# Side-chain swaps in a nanobody against a histidine kinase

The target was a histidine kinase from Chloroflexota, possibly a single domain of it.

Target sequence: MPNIDQATFDNLKQMSGEDFINELIDTCLEDAPKLVMELRAALAAQDSDSFRRAAHSLKSNAATFGALGVAELAKELETLGRENRLTDAGNRLTVLDEAVKSACSELRGLKS

Starting nanobody binder, numbered sequentially: EVQLVESGGGLVQAGGSLRLSCVASGILDDFFFAAWYRQPPGNERDWVATIYSRLTRYADSVKGRFTVSRDNAKNTLYLQMNSLEPEDTATYYCWDYQRDIWGQGTLVTVSS

The predicted pose of the binder on its target:
């Protein structure tokens, strides 16, 4: 299964036009790894609010570009932060980090 | 159910300024990817400005005169319009990409 949902990305590209889509991708490629680092730091600090905010931002970015697997996992993490249940995170950050790297690699290839 | 409500439109003389607001009702964490469009009387809806994360973009016709911004604490999207021209006369709509919802619009009339 591709990491980027084709229909979702095509809709974004249609709305954005060729010039703007590359800027959107570049912004996402810069932000997504930083958000994973913020999640790790918030988990280590047991800072549920920072964790929730970082998870929310990643969910929104991923959904925009069609990285639906990343969006689903980020949604789960956002819920843990909202409910102050960071101890339930398990290995989700490791799985998320791998998924984000894969999605970013695919997005990079979609630039024109 | 989330709804968007624009306000701040009205009649203004050419050269004047207005600030439009778009307030999201219901449960919407923040505007993440949002835009302003406008529909001049008898014409199609035209793109005006977009905000995505920290990225902003503007249509050439408004660049330098209009500024899009947001206030997460108030769940509000803004459009600051300066140096208004009669050609800016239109109904202005805000749009939230993630939920694909539009406001009802606010009318701006710029008299010469």
């Amino acid at each position: 299964m591709p990491n980027i949902d084709q229909a979702t990305f095509d809709n974004l590209k249609q709305m954005s036009g060729e010039d703007f889509i590359n800027e959107l991708i570049d912004t996402c490629l810069e932000d997504a790894p930083k958000l994973v680092m913020e999640l790790r730091a918030a988990l280590a600090a047991q800072d549920s609010d920072s964790f929730r905010r970082a998870a929310h931002s990643l969910k929104s970015n991923a959904a925009t570009f069609g990285a639906l697997g990343v969006a689903e996992l980020a949604k789960e993490l956002e819920t843990l932060g909202r409910e102050n249940r960071l101890t339930d995170a398990g290995n989700r950050l490791t799985v998320l980090d791998e998924a984000v790297k894969s999605a970013c690699s695919e997005l990079r290839g979609l630039k024109s | 159910e989330v709804q968007l409500v624009e306000s701040g439109g009205g009649l203004v003389q050419a050269g004047g300024s207005l600030r439009l607001s778009c307030v999201a009702s219901g449960i919407l964490d923040d505007f993440f990817f949002a835009a302003w469009y406008r529909q001049p009387p008898g014409n199609e809806r035209d793109w005006v400005a977009t905000i995505y994360s920290r990225l902003t973009r503007y249509a050439d016709s408004v660049k330098g005169r209009f500024t899009v911004s947001r206030d997460n604490a108030k769940n509000t999207l803004y459009l600051q319009m300066n140096s208004l021209e009669p050609e800016d006369t239109a109904t202005y709509y805000c749009w939230d990409y993630q939920r694909d919802i539009w406001g009802q619009g606010t009318l701006v009339t710029v008299s010469s």

All structures and outcomes described here were computed, and none was measured.

1. The first variant carried R54K in the binder's CDR2, where arginine formed salt bridges with target E30 and D31. Predicted affinity roughly matched that of the starting design, which remained the baseline. Lysine kept only the bridge to E30, suggesting that the second was dispensable.

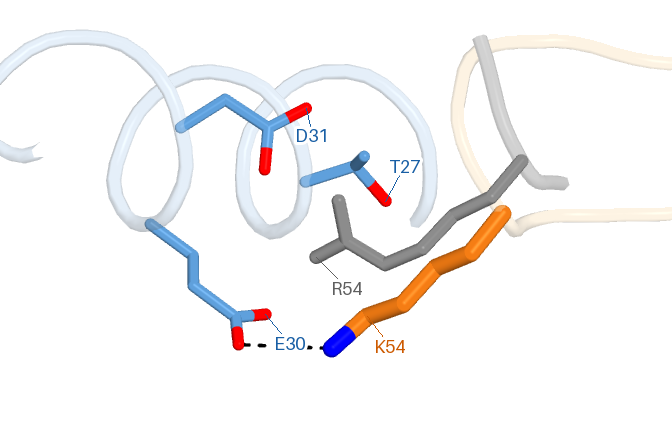
R54K near target T27, E30 and D31, with the old side chain gray, the new one orange and target residues blue. Each close-up shows one of several predicted models, with close polar atoms joined by dashes; the text follows the consensus of the predictions, so the two can differ.

2. S53G and L55V came together in CDR2. The serine had hydrogen-bonded to target D31, and the leucine had rested against F20, E23 and L24. Next to the baseline, this variant was predicted to bind worse and was dropped. It had no reliable modelled position on the target, so neither swap could be singled out.

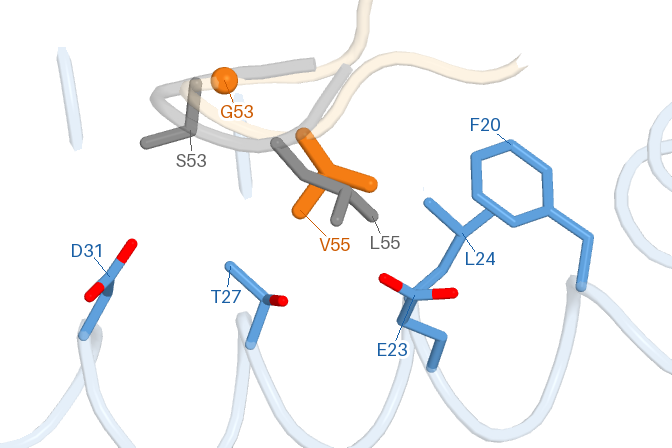
S53G and L55V with target F20, E23, L24, T27 and D31.

3. F33L in CDR1 was paired with Q98L in CDR3. The phenylalanine had touched target L12 and T64, while the glutamine had hydrogen-bonded to T64 and the backbone of S60. Together the swaps greatly boosted predicted binding and entered the baseline. Binder L33 met target M15, L98 lay against S60 and A63, and binder Y97 gained a hydrogen bond to the backbone of target L12. Better nonpolar fit may have outweighed the lost hydrogen bonds, though each swap's share was unknown.

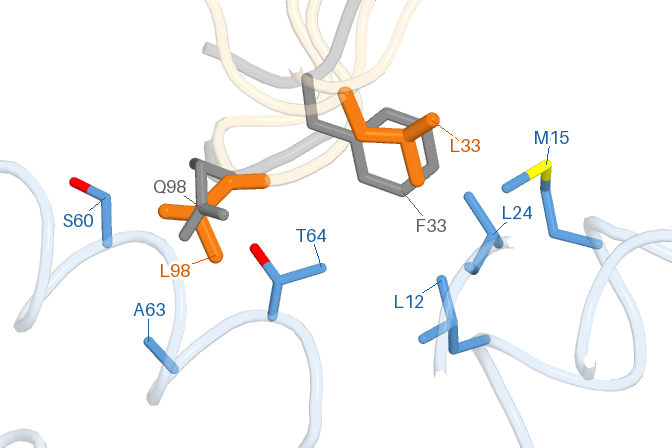
F33L and Q98L with target L12, M15, L24, S60, A63 and T64.

4. D30G removed a CDR1 aspartate that hydrogen-bonded to target S57. Computed affinity increased, and the swap was kept. Glycine made no lasting contact, but binder Y52 now pressed against target N61. The loop may have settled more easily with a flexible, uncharged residue.

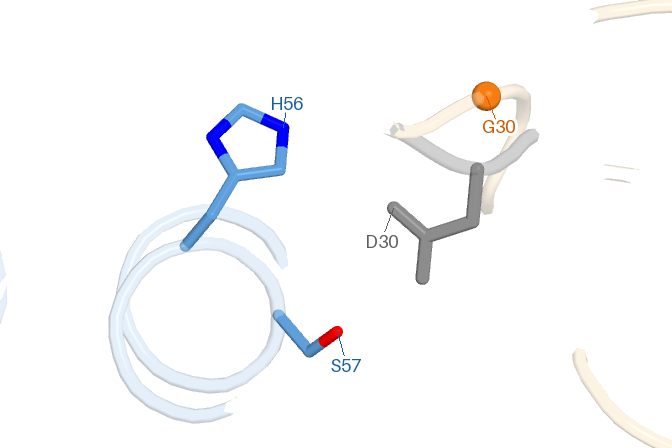
D30G beside target H56 and S57.

5. L55E put an acid in place of the CDR2 leucine lying against target F20, E23 and L24. The variant was predicted to bind far worse than the baseline and was discarded. Glutamate touched only target T27, and binder F32, L33 and Y52 each lost a contact. A carboxylate was probably ill suited to a nonpolar patch bordered by the acidic E23.

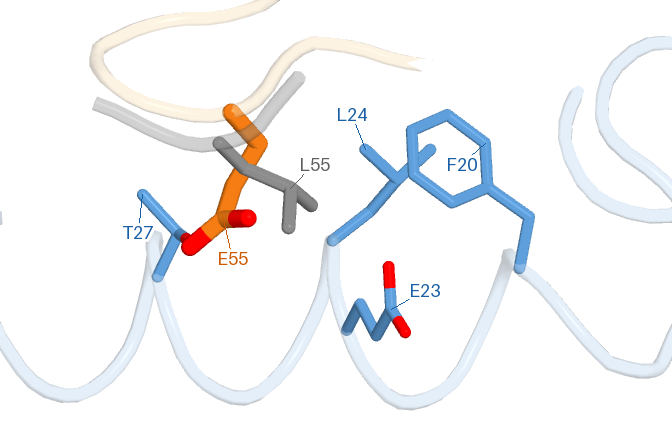
L55E with target F20, E23, L24 and T27.

6. The next variant combined L33W in CDR1 with R57K in CDR2. The leucine had contacted target M15, and the arginine had leaned on F20 while forming a salt bridge with E23. The pair sharply reduced modelled binding and was not retained. No dependable binding geometry emerged. Crowding by tryptophan and loss of arginine's flat guanidinium group were both possible causes.

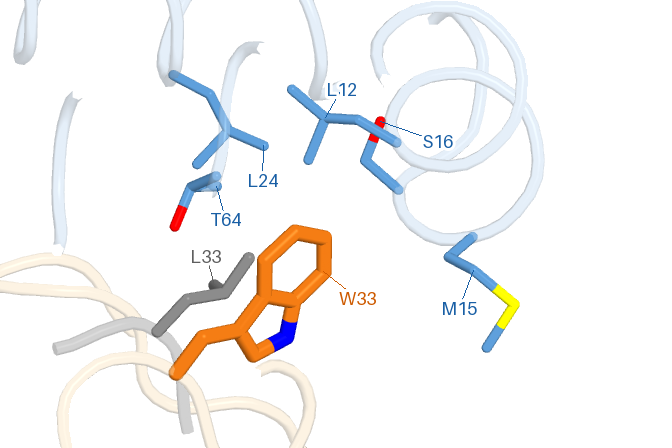
L33W among target L12, M15, S16, L24 and T64.

7. Y97E replaced a CDR3 tyrosine that touched target L12, M15 and T64 and hydrogen-bonded to the L12 backbone. Predicted affinity fell steeply, and the baseline stood. Glutamate reached only T64. Binder F32 shifted from target S57 to T64, while L33 and Y52 each lost a contact. The ring had probably covered a hydrophobic surface that a charged side chain could not.

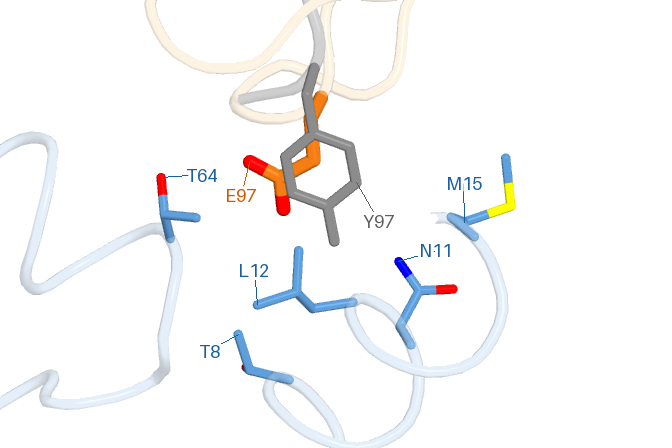
Y97E with target T8, N11, L12, M15 and T64.

8. Y97G was tried at the same position alongside D29P in CDR1, where aspartate formed a salt bridge with target R52 and touched H56, close to the like-charged E78. Against the baseline, the variant was expected to bind far worse and was set aside. Its placement on the target was uncertain. Losing the tyrosine fitted the previous result, but proline also removed a charge pair and restricted the backbone.

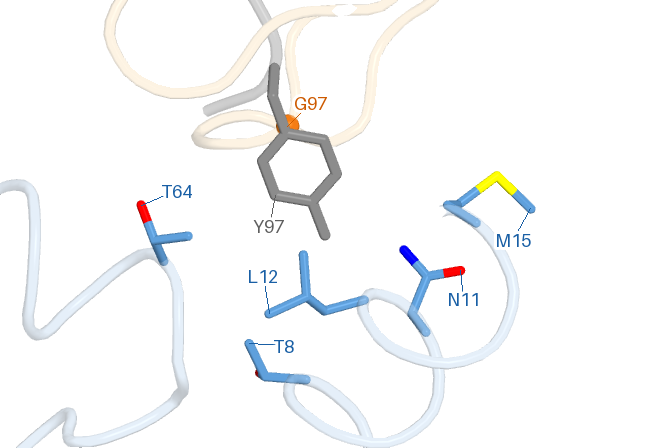
Y97G with target T8, N11, L12, M15 and T64.

9. R54H revisited the CDR2 arginine that paired with target E30 and D31. The swap left predicted binding about as it was and was not adopted. Histidine only grazed T27, E30 and D31, so the salt bridges apparently added little, perhaps because water competes well for exposed charges.

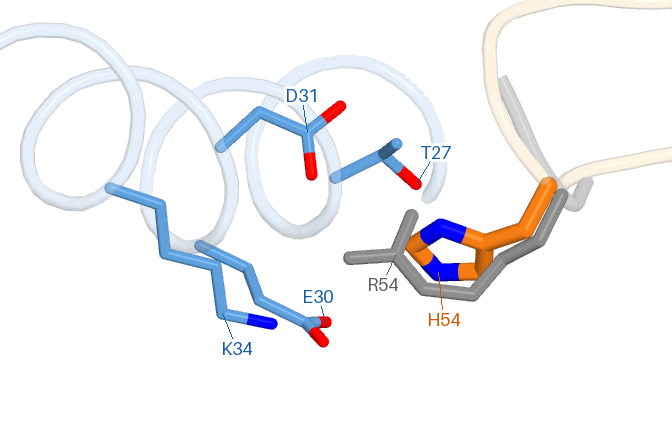
R54H near target T27, E30, D31 and K34.

10. F32N exchanged a CDR1 ring that lay across target H56, S57 and S60 for a small amide. Computed affinity rose, and the variant became the baseline. Asparagine still touched S60 and added hydrogen bonds to N61 and T64, while binder L33 reached target L24. This polar stretch of helix seemed to favor a hydrogen-bonding partner over an aromatic one.

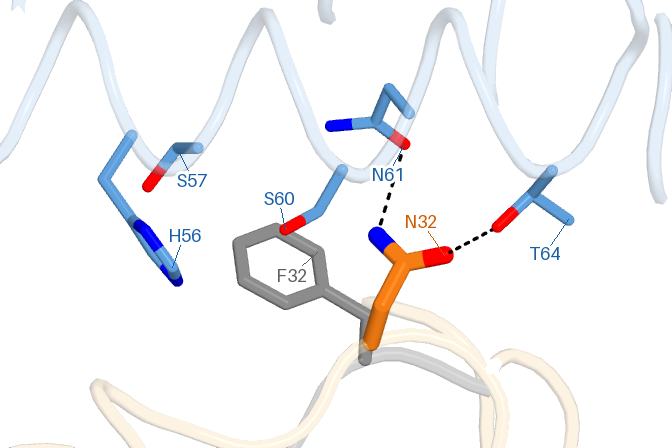
F32N with target H56, S57, S60, N61 and T64.

11. Y52T and L55T placed two threonines in CDR2. The tyrosine had nestled among target L24, T27, C28, N61 and F65, with a hydrogen bond to N61, and the leucine had covered F20, E23 and L24. Predicted binding was far worse than for the baseline, which was retained. No trustworthy arrangement of the complex was found. Two short, polar side chains probably left much hydrophobic surface uncovered, though their effects could not be separated.

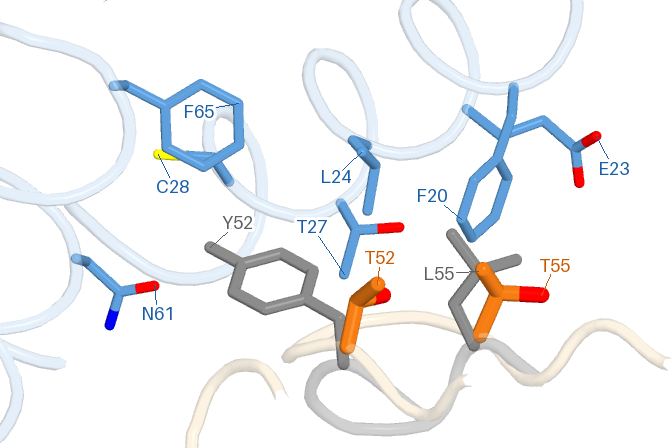
Y52T and L55T, laid onto the earlier design's pose, with target F20, E23, L24, T27, C28, N61 and F65.

12. N32F and L98Q restored two starting residues. The asparagine had hydrogen-bonded to target N61 and T64, and the leucine had contacted S60 and A63. The double swap cut modelled binding heavily and was dropped. Phenylalanine touched S60 and N61 without hydrogen bonding, and glutamine bonded to the S60 backbone but left A63. Binder L33 and Y52 also lost contacts. The result supported N32 and L98 as a pair without isolating either.

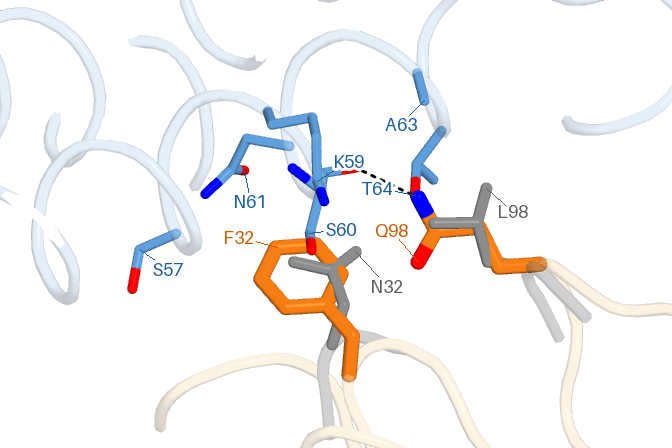
N32F and L98Q with target S57, K59, S60, N61, A63 and T64.

13. L55V was now made alone, shortening the binder leucine that met target F20, E23 and L24. Predicted affinity was about level with the baseline, and leucine stayed. Valine kept F20 and E23 and traded L24 for T27, while binder L33 also lost L24. This tolerance pointed toward S53G as the liability in the second variant, although the baseline had since changed.

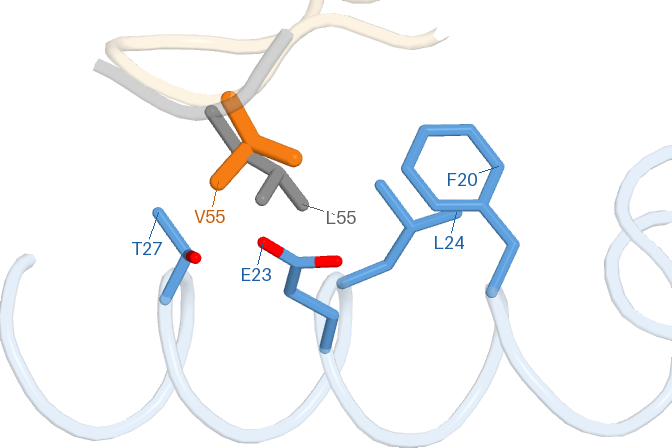
L55V with target F20, E23, L24 and T27.

14. L98W enlarged the CDR3 residue resting on target S60 and A63. The variant was predicted to bind worse than the baseline and was not carried forward. Tryptophan kept only A63, and binder L33 lost target L24. The indole may have been too bulky to sit closely against these small residues.

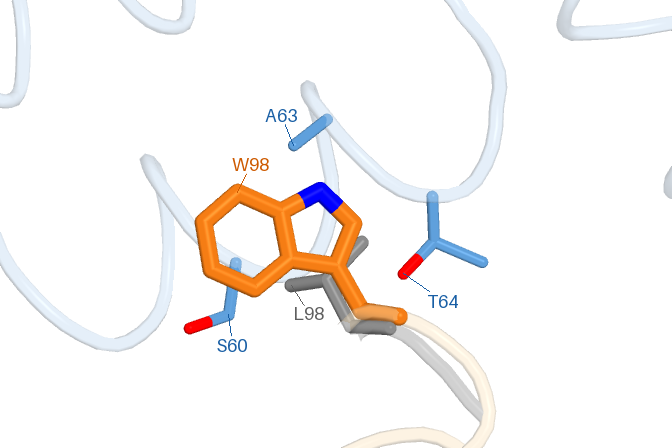
L98W with target S60, A63 and T64.

15. W95I replaced the CDR3 tryptophan that contacted target M15. The swap greatly reduced computed binding and was discarded. Isoleucine had no persistent contact with the target, binder L33 moved from M15 to T64, and binder Y97 lost its hold on target L12, hydrogen bond included. The large ring probably both reached M15 and supported its neighbors.

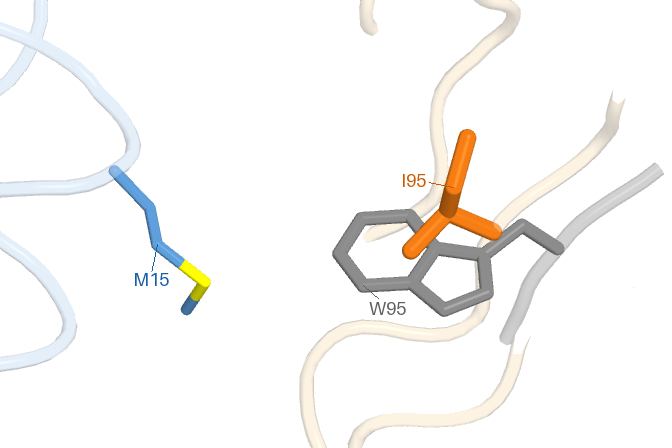
W95I near target M15.

16. L55F put a ring in place of the binder leucine against target F20, E23 and L24. Predicted affinity decreased, and the baseline was unchanged. Phenylalanine touched the same three residues, so the contacts did not explain the loss.

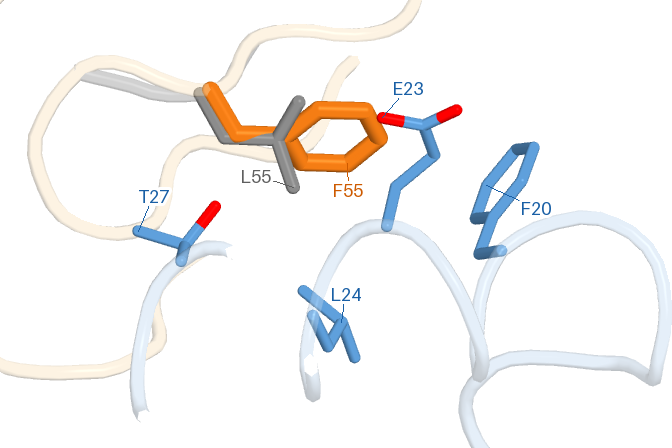
L55F with target F20, E23, L24 and T27.

The best design was the tenth variant, carrying D30G, F32N, F33L and Q98L. It was predicted to bind far better than the starting nanobody, with a confidently modelled interface.

Final sequence: EVQLVESGGGLVQAGGSLRLSCVASGILDGFNLAAWYRQPPGNERDWVATIYSRLTRYADSVKGRFTVSRDNAKNTLYLQMNSLEPEDTATYYCWDYLRDIWGQGTLVTVSS

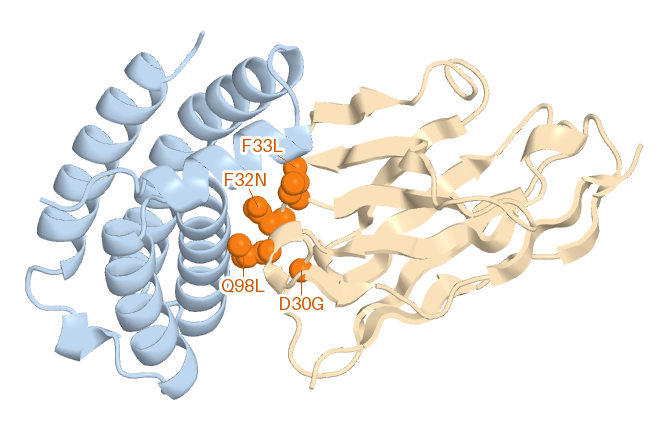
The final complex, with the target pale blue, the binder pale orange and side chains that differ from the start as orange spheres.

Overall, the predictions favored well-fitted nonpolar cover of two helical patches on the target. At target L12 and M15, this came from the large rings of binder W95 and Y97, joined by L33. Around target F20 and L24, they favored leucine or valine at binder position 55, beside the extensively engaged Y52, which was never changed alone. Along target S60 to T64, they favored a small hydrogen-bonding asparagine at binder position 32 and a medium-sized leucine at 98, with glycine preferred to aspartate at nearby position 30.

Binder R54's salt bridges appeared optional, while the polar contacts of D29, S53 and R57 were retained but never tested singly. The changes to avoid, by these predictions, were glutamate at binder position 55 or 97, added aromatic bulk at 55 or 98, and loss of the ring at 95 or 97.